# Reworking a minibinder against an Amycolatopsis carrier domain protein

The target is a carrier domain-containing protein from Amycolatopsis.

Target sequence: MRDFEIHALIKQLLLADNASVAELEVDGATSLATGGLELTSLELIRLLVGLEESLDIELDDEMIMNSHFGTVDDVVELVGRGLANSGRELSTTSSS

Starting binder sequence: SPIKNAIIASNQLFARQANDLYAEVVFEAKRKGRGDLNKDIEELLRLIKEFDKVLEEIIKAPDSELEGLLRKISKIKLKIVRQYAKIKKKLN

Folding the sequences together gives this model.
Amino acid sequence: MRDFEIHALIKQLLLADNASVAELEVDGATSLATGGLELTSLELIRLLVGLEESLDIELDDEMIMNSHFGTVDDVVELVGRGLANSGRELSTTSSS
Amino acid sequence: SPIKNAIIASNQLFARQANDLYAEVVFEAKRKGRGDLNKDIEELLRLIKEFDKVLEEIIKAPDSELEGLLRKISKIKLKIVRQYAKIKKKLN
């Protein structure tokens, strides 16, 4: 799975909770906080859980609690670790 | 301290939002005649009560104990959202 696919999925999940997200460009540098998406703690966790379900991965509770979530790239990095734990990688769709 | 007050305020907001999620699934389950989900909905309520209990511990705790309590409350937040998602999936 590639970064632009993860960014699109993030935007899709955020749109489910807030239609105003449709007006935004969501890329890796997009702030999750003030001046950007302005996510509450609940909204951030709903995003993470939505990613778990959409990608059929398990995000490690310890990785989540030890992570800083300033930008969308921070979420992408966590997703990458979740994919690696399930035997999948961000940069490839190879079946081997 | 202003940092501790911000932590408390943020978690009080989460508690209100979690109660809204609970009310939503109670209403939806009743509307759809889904009494089979009562145990799952009771588990969501139990997790919210556990969250409230840890938040009270945070309010009372000296600053030296906050790190452990913040990790604990963060795990409960994850459980709450996962339980809500589980209920929503079953409702659909």

Every structure and every effect on binding described here is a computer prediction, not a measurement.

1. Is the variant with Q17E, L78V and R82D a stronger binder? No, it is predicted to be far weaker than the starting design, which remains our reference. In that design, binder Gln17 rests on target Leu42, Leu78 meets Asp61 and Ile64, and Arg82 forms salt bridges with Glu52 and Asp61. The variant has no reliable pose. Placing aspartate beside two acidic residues could cause repulsion, though any of the replacements may contribute.

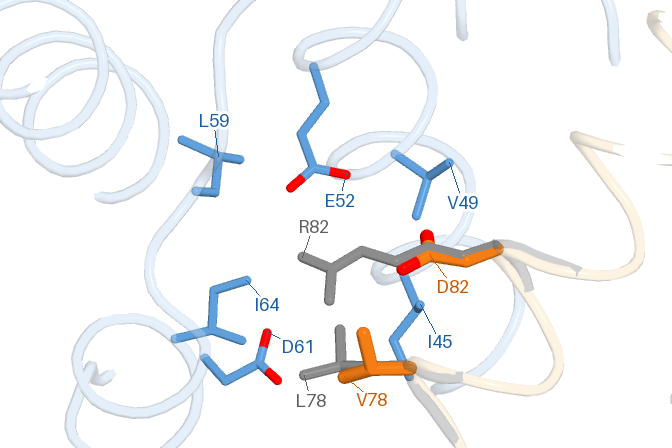
L78V and R82D overlaid on the earlier pose near target Glu52, Asp61 and Ile64, with old side chains gray, new ones orange and target residues blue. Dashes in these pictures mark polar contacts in a single prediction; only those that persist from model to model count as bonds in the text.

2. Does A85V strengthen the binder's hold on the target? Yes, predicted binding improves, and this candidate becomes the reference. Ala85, on the binder's third helix, hardly reaches target Val49 and Glu53, while valine sits against both, probably filling spare room. Binder Leu78 also gains contact with target Ile45, and Lys89 forms a salt bridge with Glu53.

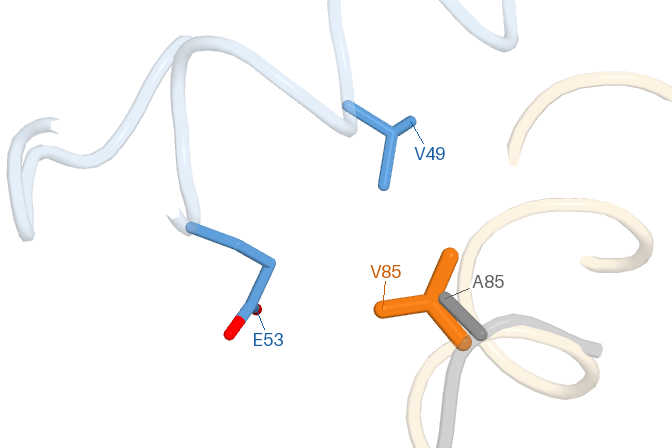
A85V beside target Val49 and Glu53.

3. Which direction does binding move with L78F? The prediction stays about flat, so Leu78 is kept. Phenylalanine retains target Ile45 and Ile64 but trades Asp61 for Leu48, while binder Leu13 loses touch with target Thr40. This largely hydrophobic patch seems to accept a ring without rewarding it.

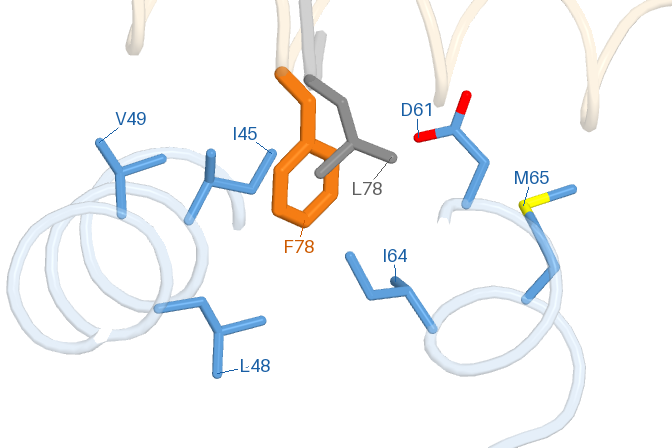
L78F among target Ile45, Leu48, Asp61 and Ile64.

4. Do R71M, V81I and V85Y make a stronger binder? No, the predicted binding is much weaker, and the reference stands. Met71 touches target Met65 as arginine did. Ile81 adds target Leu42 to valine's contacts, and Tyr85 adds Gly50 and a hydrogen bond to the Arg46 backbone. These added contacts don't explain the loss, and no one replacement can be blamed.

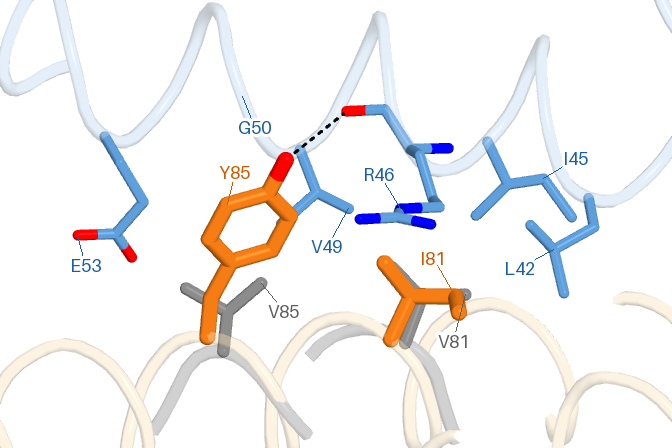
V81I and V85Y near target Leu42, Arg46, Val49 and Gly50.

5. Do Q17F, L21V and R71Y tighten the binder's grip? No, it is expected to loosen sharply, so none is kept. Phe17 reaches target Arg46 as well as Leu42, and Tyr71 hydrogen-bonds to Glu62. However, the shorter Val21 lets go of Leu42, binder Lys77 loses its hydrogen bond to target Ser41, and Leu13 and Leu78 also shed contacts. The losses may outweigh the gains.

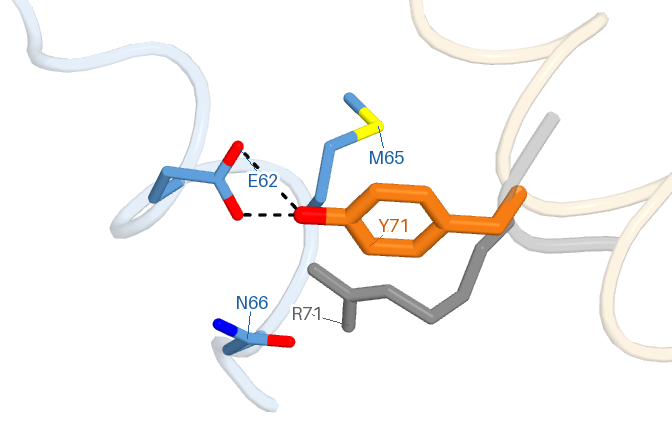
R71Y near target Glu62, Met65 and Asn66.

6. Where does binding go with L21P, L78P and V85T? Steeply downward in the prediction, with no dependable pose, and the candidate is dropped. In the reference, Leu21 covers target Leu42, Leu78 meets Ile45 and Ile64, and Val85 lies against Val49. Proline cannot donate a backbone hydrogen bond, so it plausibly disrupts the first and third helices, which carry these contacts.

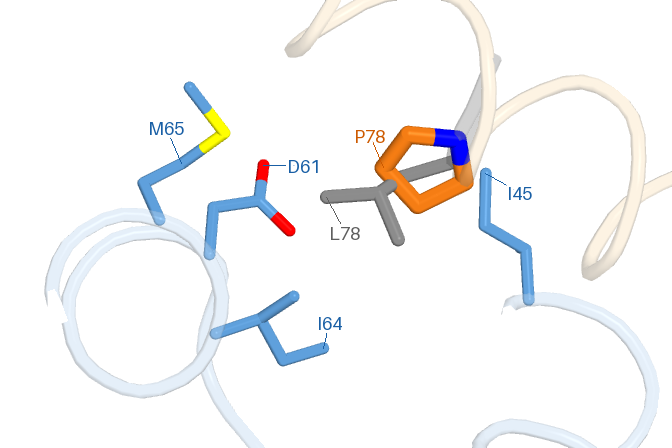
L78P overlaid on the earlier pose near target Ile45, Asp61 and Ile64.

7. Is the V81L variant a stronger binder? No, it is modelled as far weaker, and Val81 stays. Leucine touches the same target residues as valine: Ile45, Arg46 and Val49. Binder Leu13 loses target Thr40, but that also happens with L78F at no clear cost. The contacts leave the drop unexplained, though a larger side chain may fit poorly against the target helix.

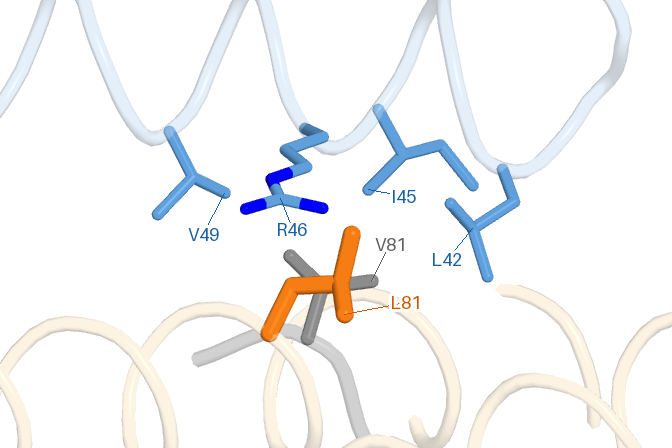
V81L against target Ile45, Arg46 and Val49.

8. Do L21I, V81A and R82I strengthen the hold? No, computed binding falls a long way, no credible pose emerges, and the reference is unchanged. Alanine offers less surface to target Ile45 and Val49. Isoleucine at 82 cannot reproduce arginine's salt bridges or its hydrogen bond to the target's Leu59 backbone. Either could matter, as could reshaping binder residue 21 beside target Leu42.

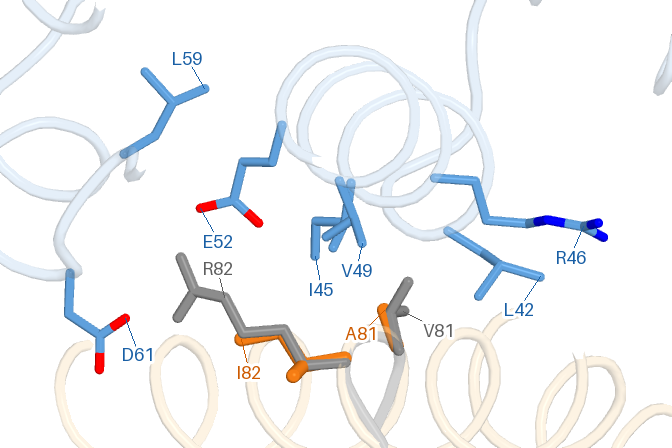
V81A and R82I overlaid on the earlier pose near target Ile45, Val49, Glu52 and Asp61.

9. Which way does V81M move binding? Downward, according to the prediction, so valine stays again. Methionine keeps target Ile45, Arg46 and Val49 and adds Leu42, yet the extra reach doesn't help. It costs less than leucine, perhaps because a flexible chain adapts better to a space suited to something smaller.

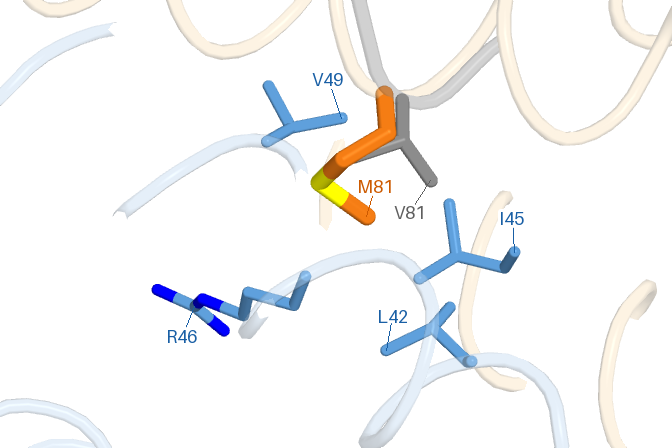
V81M near target Leu42, Ile45, Arg46 and Val49.

10. Is the variant with V26K, A29S and L78I a stronger binder? Yes, it is predicted to be stronger, and all three enter the reference. Ile78 keeps target Ile45, Asp61 and Ile64 and adds Met65, while binder Gln17 gains a hydrogen bond to target Thr40. Positions 26 and 29, on the first helix, make no lasting target contact before or after. Better packing at 78 is a plausible cause, but it is not tested alone.

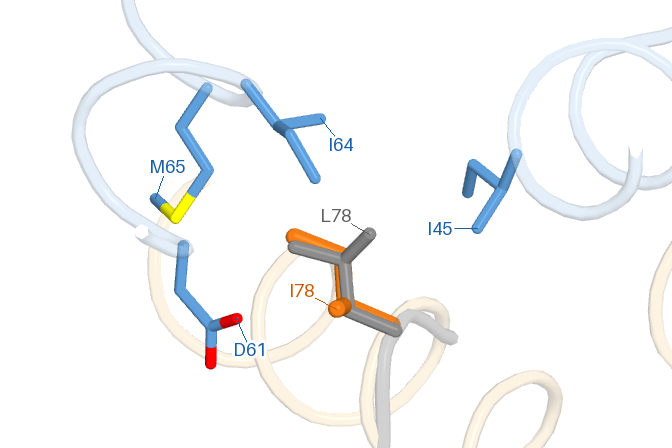
L78I among target Ile45, Asp61, Ile64 and Met65.

11. Do A18E, K75D and K77I improve the grip? No, predicted binding is far weaker, the pose is uncertain, and the candidate is set aside. In the reference, Ala18 grazes target Leu42, Lys75 lies on Met65, and Lys77 hydrogen-bonds to Ser41. Isoleucine's side chain cannot make that bond. The new acids may also be unwelcome, one near hydrophobic Leu42 and the other near acidic Glu62.

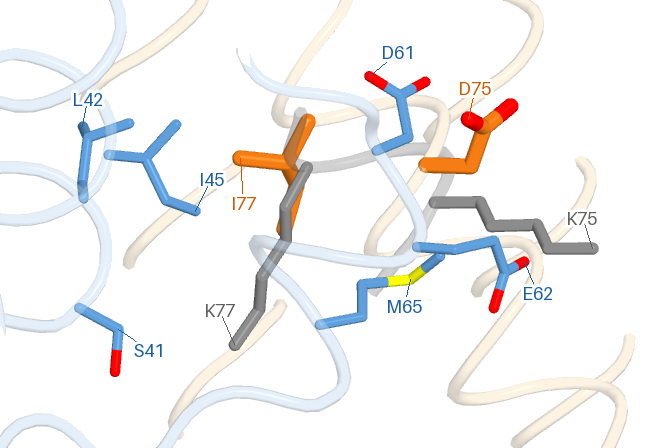
K75D and K77I near target Ser41, Ile45, Glu62 and Met65.

12. How does binding shift with F14L, R82N and Y84K? Far downward in the model, which finds no convincing pose, so the reference holds. There, Phe14 rests on target Leu42 and Tyr84 hydrogen-bonds to Arg46. Asparagine lacks the charge and reach that Arg82 uses to pair with target Glu52 and Asp61, and Lys84 could repel Arg46. Their separate effects are unknown.

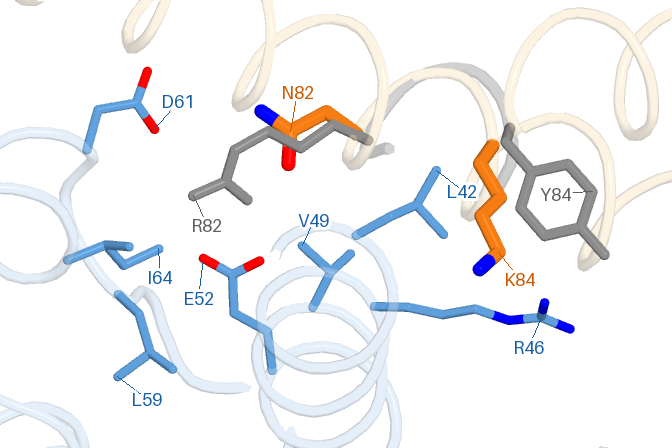
R82N and Y84K overlaid on the earlier pose near target Arg46, Glu52 and Asp61.

13. Do S74Y, Y84W and V85F give a stronger binder? Yes, the prediction improves, and this becomes the reference. Ser74 touches only target Met65, whereas tyrosine also covers Ile45 and Ile64. Trp84 stays against Arg46 without tyrosine's hydrogen bond, and Phe85 adds Arg46 and Gly50 to valine's contacts. The rings probably bury more surface, though the credit belongs to the trio.

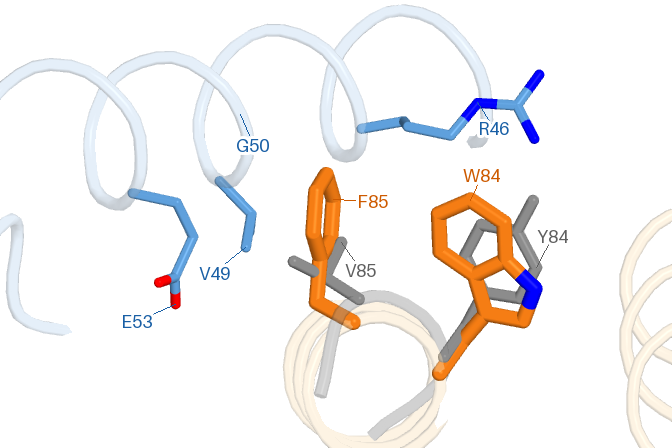
Y84W and V85F along target Arg46, Val49, Gly50 and Glu53.

14. Does K89S strengthen the hold? No, predicted binding stays roughly where it was, and lysine is retained. Serine gives up the salt bridge to target Glu53 and makes no stable contact instead. That pair, near the end of the binder's third helix, may be too exposed to water to contribute much.

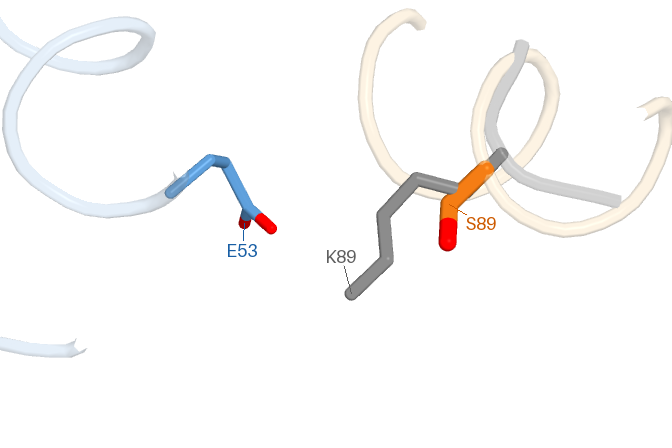
K89S near target Glu53.

15. Which direction does binding take with S10D, L37V and K49Q? Essentially none in the prediction, so these are not adopted. Ser10 only brushes target Ser41, while aspartate hydrogen-bonds to it. Binder positions 37 and 49, on the second helix, have no persistent target contact in either form.

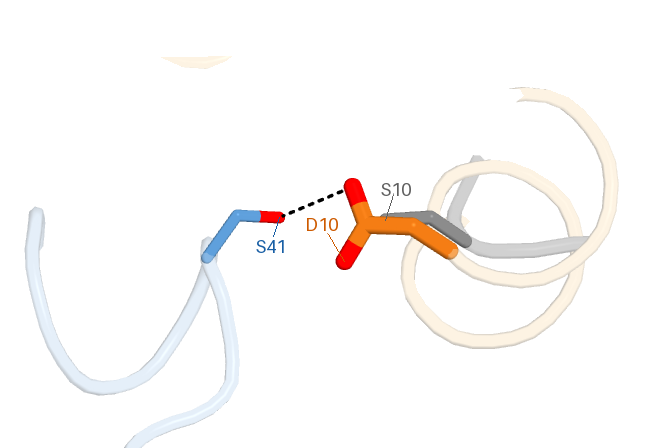
S10D beside target Ser41.

16. Is the variant with R71L, Y74F and K77N a stronger binder? No, it is expected to be much weaker and is not kept. Phe74 preserves tyrosine's contacts, but Leu71 loses arginine's salt bridge to target Glu62 and hydrogen bond to Asn66. Asn77 loses the bond to Ser41 and scarcely reaches Ile45, while binder Ile78 slips off target Asp61 and Met65. The missing polar links are likely contributors.

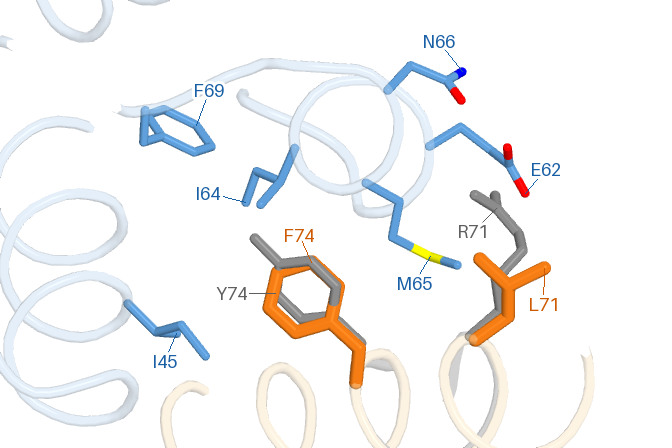
R71L and Y74F near target Ile45, Glu62, Ile64, Met65 and Asn66.

17. Does S10D alone strengthen the hold? No, computed binding is about the same, and Ser10 stays. Aspartate again hydrogen-bonds to target Ser41, but the bond may only repay the cost of drawing a charged group away from water.

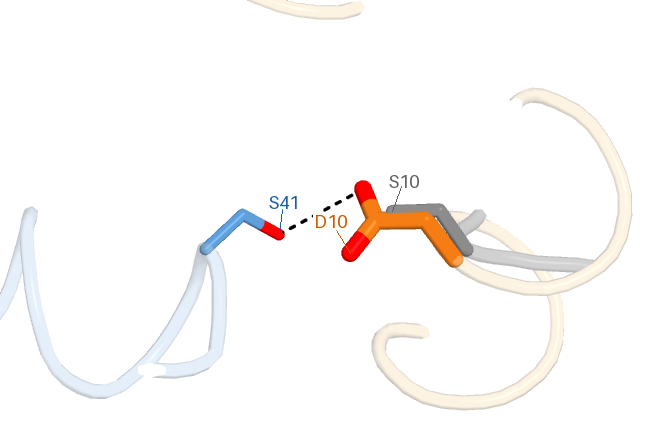
S10D on its own beside target Ser41.

The best design overall is candidate 13, carrying V26K, A29S, S74Y, L78I, Y84W and A85F relative to the start. It is predicted to bind far better than the starting design, with a confidently modelled interface.

Final binder sequence: SPIKNAIIASNQLFARQANDLYAEVKFESKRKGRGDLNKDIEELLRLIKEFDKVLEEIIKAPDSELEGLLRKIYKIKIKIVRQWFKIKKKLN

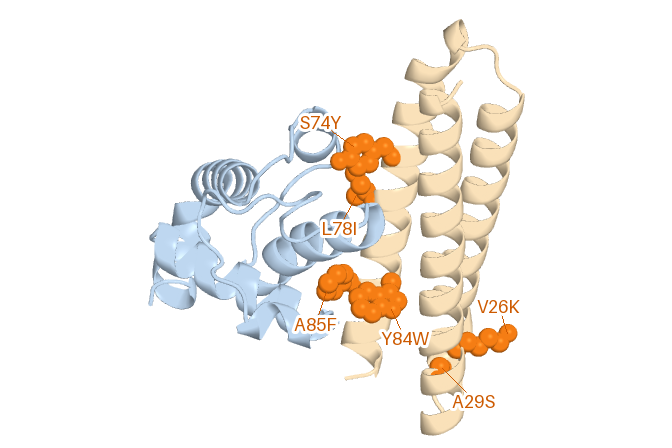
The final complex, with the target pale blue, the binder pale orange and side chains that differ from the start as orange spheres.

The predictions favor a binder whose third helix covers the target's Ile45, Val49, Ile64 and Met65 with well-fitted hydrophobic groups. Binder position 81 does best as a compact valine, and 85 benefits from more bulk than alanine. Isoleucine at 78 and aromatic rings at 74, 84 and 85 are favored as parts of combinations. On the first helix, Phe14, Gln17 and Leu21 gather around target Leu42.

Around that core, the predictions favor long, positively charged side chains: Arg82 for target Glu52 and Asp61, Arg71 for Glu62 and Asn66, and Lys77 for Ser41. Every candidate replacing one of these fares far worse, although always with other replacements present. The polar links from binder positions 10 and 89 appear optional. The changes to avoid are enlarging residue 81 and, on less direct evidence, putting proline in the contact helices or acids opposite the target's acidic patch.